# Stepwise replacements in a minibinder against DmlR

The target was the bacterial HTH-type transcriptional regulator DmlR.

Target sequence: MQDLNAIAIFAEVAKAGSFSGAAKVLRLPLSTVSRKVADLEAQMGAKLLERTTRRMRLTEIGDQFYQACLPGLEAFRAADRVVEQRQSAVSGDLKVTVPPNLAEALFIPVIGQFRLQYPQVRIHMIVSERNLDFIEDDVDLSFRVGPKPDSGLTLTKLAAYRHVLVASPSYIAEQGTPQRPEDLTQHALIGFGFWQKPEISWQLSWKREERTIRFAPDIAINDYSALQSAIKSGLGIGELPSILCQEALKKRSLAEVLPEWRFPEIDLHAMHTGKQNQSRLTRLFLETCVSMIRPKLRQFA

Starting binder sequence: HFSGSESREEQLKSMFSQQLENALNLLRRKGLKAALKYLKEFGEDNAEIKKVQEFLDPKQIQAILDLMVVIIEIRHAAEQ

Here is the predicted structure of the unmutated complex.
Amino acid sequence: MQDLNAIAIFAEVAKAGSFSGAAKVLRLPLSTVSRKVADLEAQMGAKLLERTTRRMRLTEIGDQFYQACLPGLEAFRAADRVVEQRQSAVSGDLKVTVPPNLAEALFIPVIGQFRLQYPQVRIHMIVSERNLDFIEDDVDLSFRVGPKPDSGLTLTKLAAYRHVLVASPSYIAEQGTPQRPEDLTQHALIGFGFWQKPEISWQLSWKREERTIRFAPDIAINDYSALQSAIKSGLGIGELPSILCQEALKKRSLAEVLPEWRFPEIDLHAMHTGKQNQSRLTRLFLETCVSMIRPKLRQFA
Amino acid sequence: HFSGSESREEQLKSMFSQQLENALNLLRRKGLKAALKYLKEFGEDNAEIKKVQEFLDPKQIQAILDLMVVIIEIRHAAEQ
């Protein structure tokens, strides 16, 4: 059987111009290098090298063989470089879940940047208020807001932000603006909620003072974008994520109510499920999220 | 450091060494023309070449085949 490793040893001897030089480069014993070349010559039926008293040189057949060796051996070495490139290439499928109120403002820009940088990645984004089953749905990352119970998953905090109270300017012009949290009971209140939980509780703080306002809302909506539309229509005062209403506050289509009274900070977390073959892709996406989302949300804390 | 799998370089060397051995057997049995034809047909239309094409472009494959042809020719000349 022809030993292609012996051919590689011969090529190094020819390149170095000596057996000892080749042995140093290859990190092999000189006796091993000498034996492998001698065995190759025997298998070829030809002398490839000549040793004179001063130096070693290629025979005519040895030179012909050496010239063919160079591109052939490089082709074998190149195969490992292709494998390394493919293993380092970022590709595959990524399934993530995101909160509805943050998907457009925070995660669509992240996806745009990520796919620009890694065009071989396919992304499936599930927009949901609920945490989907990581085992059943094979989700790689789950982005969630608010406090989390013990889940056994790895958590990465991205940022914190707050909600604000808002109303339309027309509502304020007709009904006035509350001066203290207790005044809210005299206003039409729009709550984020579900019919299974009819009472809403707003916890507001200013300096060392805390107030809790409990109410049954005149209107309850389980979607903050729809809730913003109801408030803009002048239907009452409501609580919105600050990043969701940034443009409306800037354009003065909404006005902040009780701006000195703060809601508690809300944490945005990423939760991980361990898929061993996807861990690098998941890490890179999470790193992009941290770099883009953390500075943006800091404005709204 | 134990993985149980060879580098891609070593895997390809093993596969091409087997093809060279087959060609050398044909050289002994049927002569130079038969051995060179075997290598040409392996390079053009073989299921194993399709696997190699995942890692090597056609120029690189041809460089390996050219090396094998030189080996066959040297062996043939040495026995004349």

All structures and binding effects described here were computed, and none was measured.

## Step 1: S17T, L20F and E54R

In the starting binder, the first template, S17 grazed target Q2 and L4, L20 rested against Q2, and E54 grazed V82 and R86. With S17T, L20F and E54R, predicted binding was essentially unchanged. T17 reached target M1, R54 grazed V82, and F20 had no stable partner. Binder K13 lost its hydrogen bond to target N5, suggesting that this bond was dispensable.

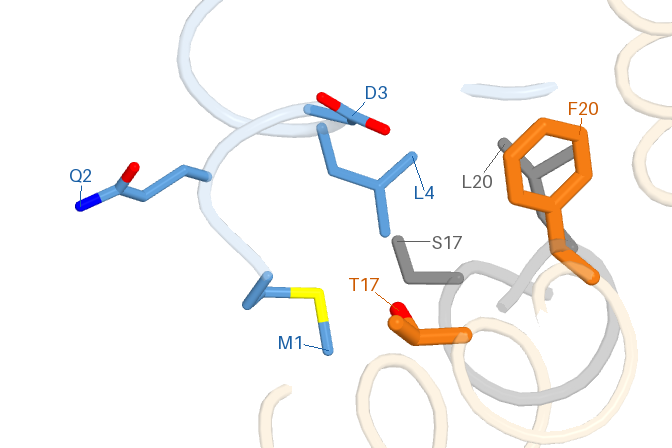
S17T and L20F near target M1, Q2 and L4, with old side chains gray, new ones orange and target residues blue. These views use one predicted model apiece and draw its polar contacts as dashes; the text follows the consensus of the predictions, so the two can differ.

## Step 2: L20S, L24I and R75M

Binder L20 and L24 both touched target Q2, while R75 lay against Q43 and M44 and hydrogen-bonded to the Q43 backbone. The L20S, L24I and R75M variant was predicted to bind about as tightly as the template, which was retained. S20 only brushed Q2, and I24 kept that contact. M75 still met M44, so a long nonpolar chain apparently sufficed without the hydrogen bond.

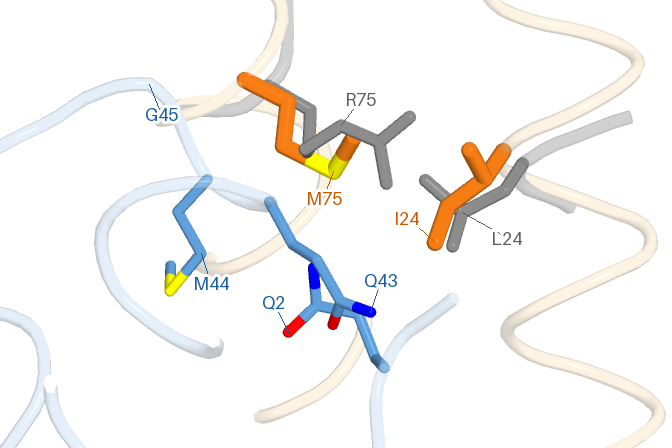
R75M and L24I with target Q2, Q43 and M44.

## Step 3: R8S, L12N and F16R

These replacements lay in binder helix 1, where L12 and F16 covered target F76, and R8 touched A79 and V83 and made a backbone hydrogen bond with D80. The variant was predicted to bind far more weakly. No reliable pose emerged. Surrounding an aromatic ring with polar side chains probably removed favorable burial, although shortening R8 may have contributed.

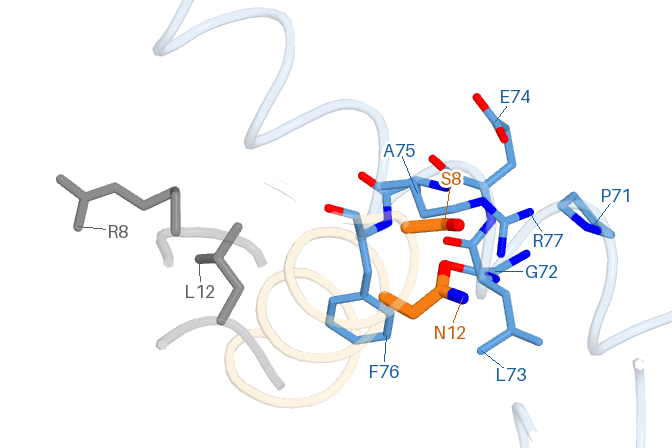
R8S and L12N, overlaid on the template pose, near target A75, F76 and R77.

## Step 4: L56S and A78G

Binder L56, in a loop, contacted target A79, and A78, in helix 4, contacted G45. Much weaker binding was predicted for L56S with A78G. The binder could not be placed with confidence. Both replacements removed nonpolar surface, and glycine tends to destabilize helices, so either could have been responsible.

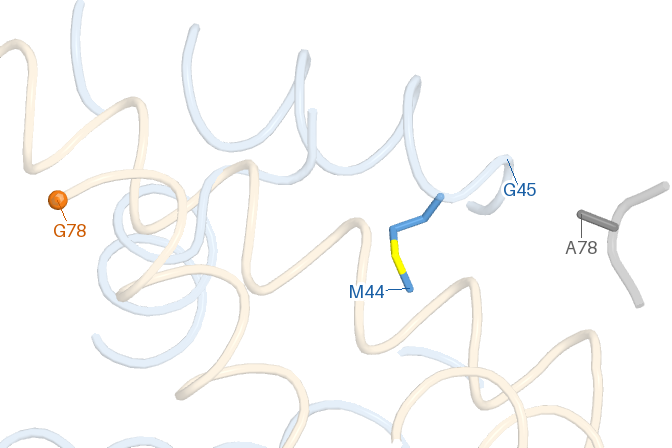
A78G, overlaid on the template pose, beside target M44 and G45.

## Step 5: K13N and F16L

Binder K13 touched target L4 and F76 and hydrogen-bonded to N5, while F16 also touched F76. Together, K13N and F16L were predicted to bind far more weakly. N13 and L16 kept the packing partners, but the N5 bond disappeared, and binder R8 and E9 lost contacts with target A79, D80 and F76. The smaller side chains may have seated helix 1 less well.

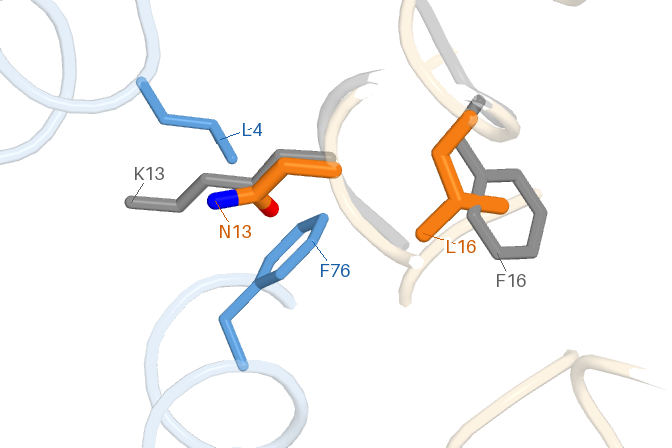
K13N and F16L with target L4 and F76, the template overlaid on the variant pose.

## Step 6: L12Q, E21Y and L67V

Binder L12 met target F76, E21 skimmed M1, and L67 nestled against F65, A68 and C69. The prediction for L12Q, E21Y and L67V was much weaker binding. No dependable pose was obtained. Polar glutamine and shorter valine plausibly disturbed two hydrophobic contact sites at once.

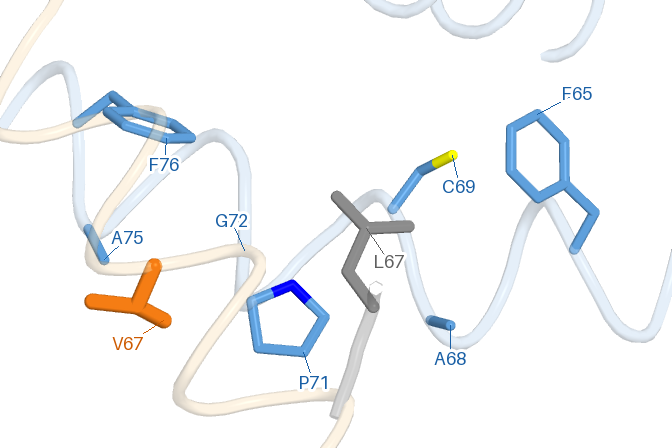
L67V, overlaid on the template pose, near target F65, A68 and C69.

## Step 7: K13L, E54F and A63S

K13L altered the binder lysine beside target L4, N5 and F76, E54F a glutamate that skimmed V82 and R86, and A63S an alanine against P71. This variant was predicted to bind more weakly. L13 and S63 kept their packing partners, the N5 bond was lost, and F54 formed a backbone hydrogen bond with target R86. These contacts did not clearly explain the decline.

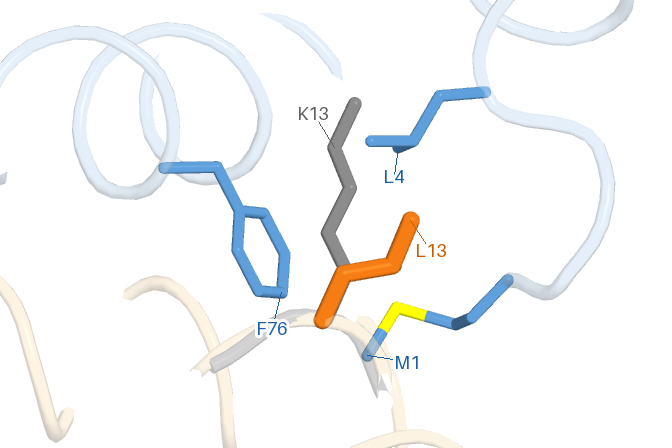
K13L with target M1, L4 and F76, the template overlaid on the variant pose.

## Step 8: E9F, S17N and L26Y

Binder E9 touched target F76 and R77 and made a backbone hydrogen bond with D80, whose negative charge lay close to its own. S17 grazed target Q2 and L4, and L26 had no stable partner. With E9F, S17N and L26Y, the binder was predicted to bind more tightly, and it became the template. F9 packed against target F76, N17 brushed M1 and Q2, and Y26 made no lasting contact. Exchanging a repelled carboxylate for an aromatic ring was the likeliest cause, though E9F was not tested alone.

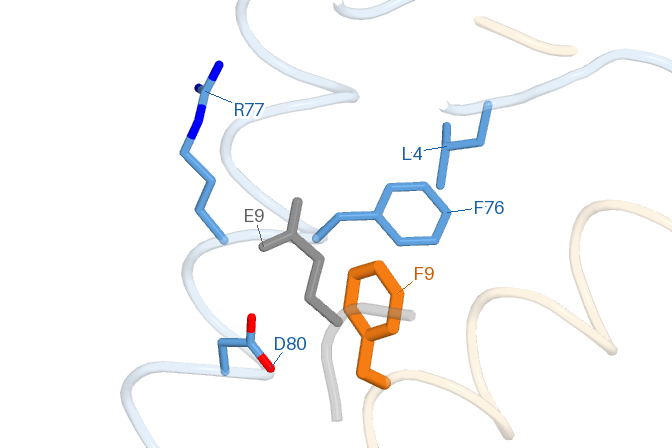
E9F with target L4, F76, R77 and D80.

## Step 9: K13Q, Q60S and L67Q

In the new template, K13 touched target L4, Q60 touched A75, and L67 lay against F65, A68 and C69. K13Q, Q60S and L67Q together were predicted to bind far more weakly. The pose was uncertain. Burying a polar amide in the nonpolar site of binder L67 offered one explanation.

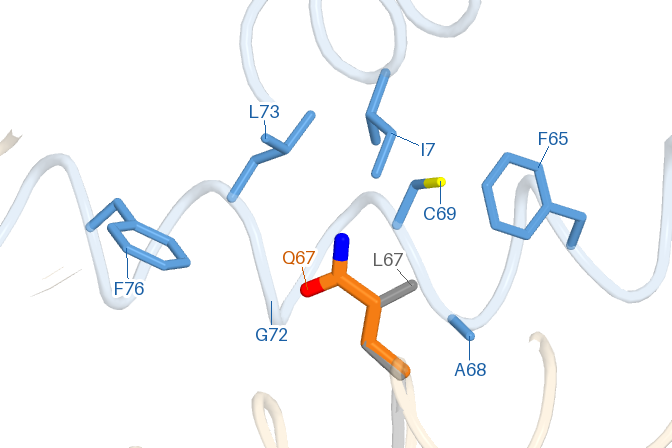
L67Q, overlaid on the template pose, near target F65, A68 and C69.

## Step 10: R8Q, L20Y and L67K

Binder R8 contacted target V83 near the like-charged R86, L20 met Q2, and L67 occupied its site at F65, A68 and C69. Far weaker binding was predicted for R8Q, L20Y and L67K. No trustworthy placement was found. Any relief of repulsion at position 8 was probably outweighed by a charge at hydrophobic position 67.

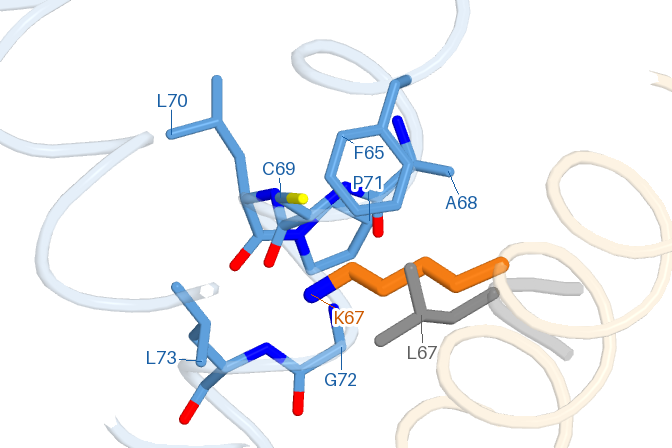
L67K, overlaid on the template pose, near target F65, A68 and C69.

## Step 11: L12F and I71A

Binder L12 rested on target F76, and I71 spanned Q2, M44 and F65. The L12F and I71A variant was predicted to bind much more weakly. The pose shifted, leaving F12 only grazing target A79 and A71 touching just M44. Alanine was probably too small to reach F65, and phenylalanine may have been too bulky beside F76.

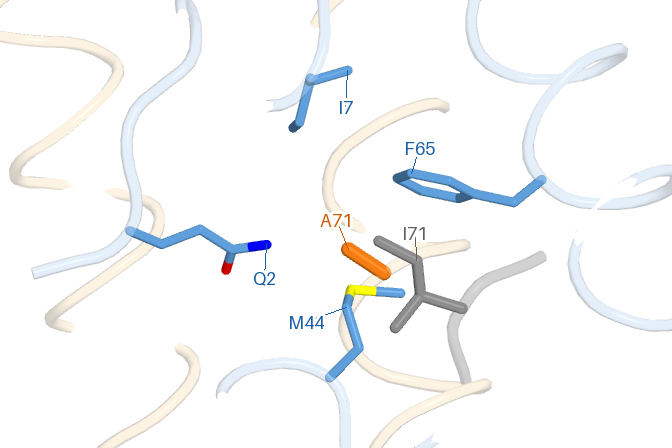
I71A with target Q2, M44 and F65.

## Step 12: L20V and I64V

Binder L20 touched target Q2, and I64 touched A75 and F76. Tighter binding was predicted for L20V with I64V, and this variant became the template. V20 kept Q2, while V64 kept F76 but released A75. Binder F16 gained contact with target Q2, and binder E73 hydrogen-bonded to target Q64. Slightly smaller nonpolar side chains may have let the helices settle better, but the two effects were not separated.

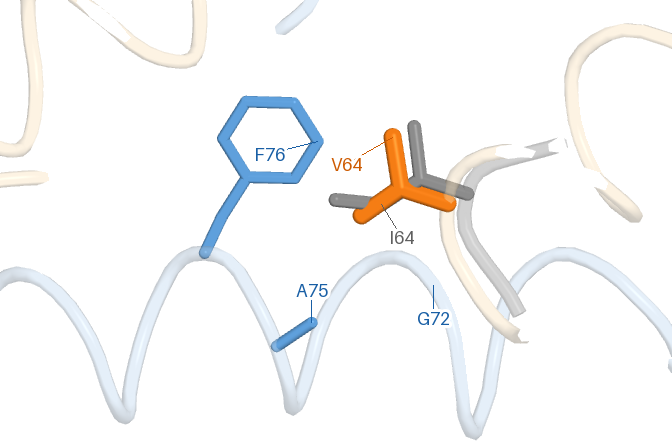
I64V with target G72, A75 and F76.

## Step 13: F55Y, Q60L and L67I

Binder F55 contacted target A79, Q60 contacted A75, and L67 contacted F65, A68 and C69. After F55Y, Q60L and L67I, the binder was predicted to bind far more weakly. In a displaced pose, Y55 had no stable partner, L60 added target F76, and I67 exchanged A68 for F76. Binder L12 lost F76, and a new salt bridge between binder K13 and target D80 did not compensate. Shape, as well as hydrophobicity, therefore seemed to matter.

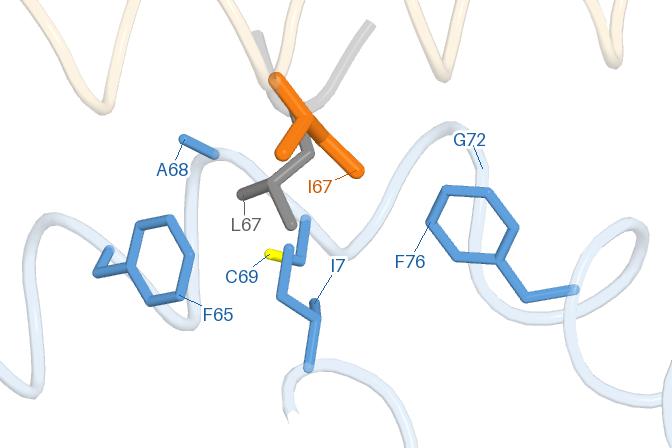
L67I with target F65, A68, C69 and F76.

## Step 14: N22Y, E54Y and V70I

Binder N22 and E54 had no lasting target contacts, whereas V70 touched target Q64, F65 and A68. N22Y, E54Y and V70I left predicted binding about the same, and the template was kept. Neither tyrosine engaged the target, and I70 retained the same partners, suggesting room for an extra methyl group. The bond from binder E73 to target Q64 vanished without evident cost.

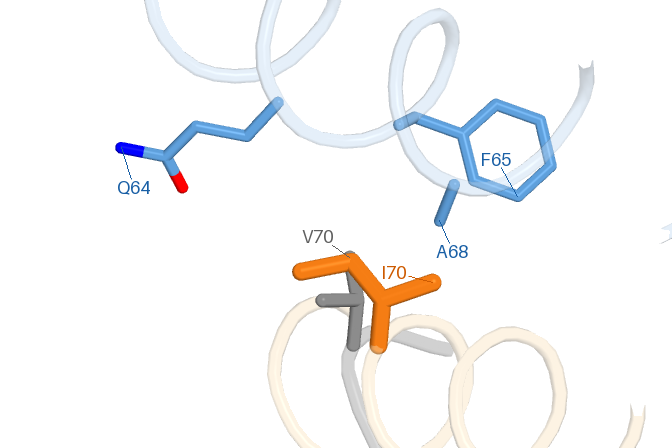
V70I with target Q64, F65 and A68.

## Step 15: E10F and R75Q

Binder E10 had no stable partner, while R75 lay on target Q43 and M44 and bonded to the Q43 backbone. The E10F and R75Q variant was predicted to bind much more weakly. It adopted a different pose, with F10 unengaged and Q75 merely brushing Q43. Since methionine had been tolerated at position 75, losing M44 packing was a likelier cause than losing the hydrogen bond, though E10F could also have contributed.

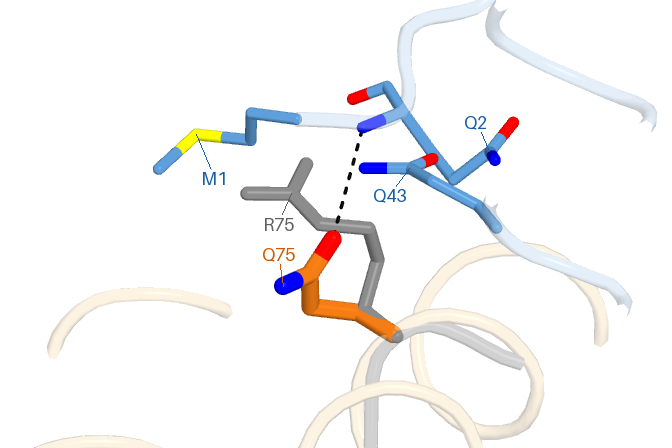
R75Q with target M1, Q2 and Q43, the template overlaid on the variant pose.

## Step 16: S3P, E21D and F55D

Binder S3 made no lasting contact, E21 grazed target M1, and F55 rested on A79. Weaker binding was predicted with S3P, E21D and F55D. P3 and D21 behaved like their predecessors, while D55 moved to target V82 and formed a salt bridge with R86. That ion pair apparently did not repay the loss of aromatic packing.

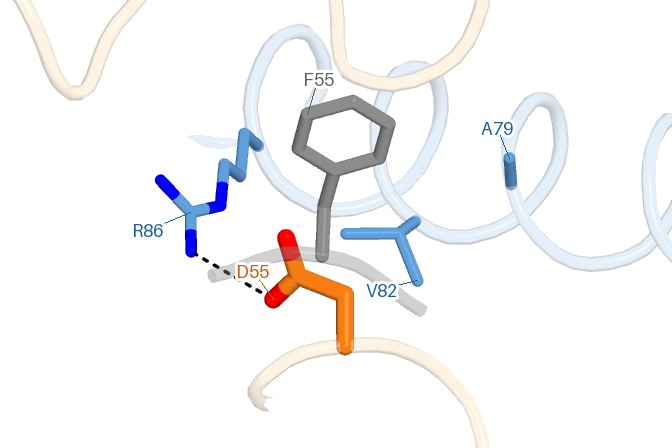
F55D with target A79, V82 and R86.

## Final design and target preferences

The best design came from step 12 and carried E9F, S17N, L20V, L26Y and I64V. It was predicted to bind more tightly than the starting binder, with a confidently modelled interface.

Final binder sequence: HFSGSESRFEQLKSMFNQQVENALNYLRRKGLKAALKYLKEFGEDNAEIKKVQEFLDPKQIQAVLDLMVVIIEIRHAAEQ

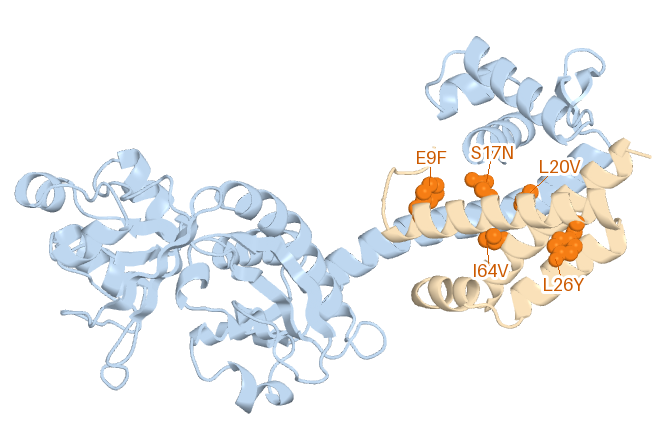
The final complex, with the target pale blue, the binder pale orange and side chains differing from the start as orange spheres.

The predictions favored close nonpolar packing at two target patches. Target F76 was covered by binder F9, L12, F16 and V64, combining aromatic rings with modest aliphatic side chains. Around target M44, F65, A68 and C69, the preferred binder residues were leucine at 67, valine or isoleucine at 70, isoleucine at 71, and arginine or methionine at 75, with I74 in support. Binder F55 and L56 supplied hydrophobic cover for target A79.

The predictions disfavored variants with polar or smaller residues at binder positions 12, 16, 56 and 67, and an acid near target D80 appeared best avoided. Every variant that replaced L12, K13 or L67 fared worse, although always alongside other replacements. New salt bridges did not make up for lost packing.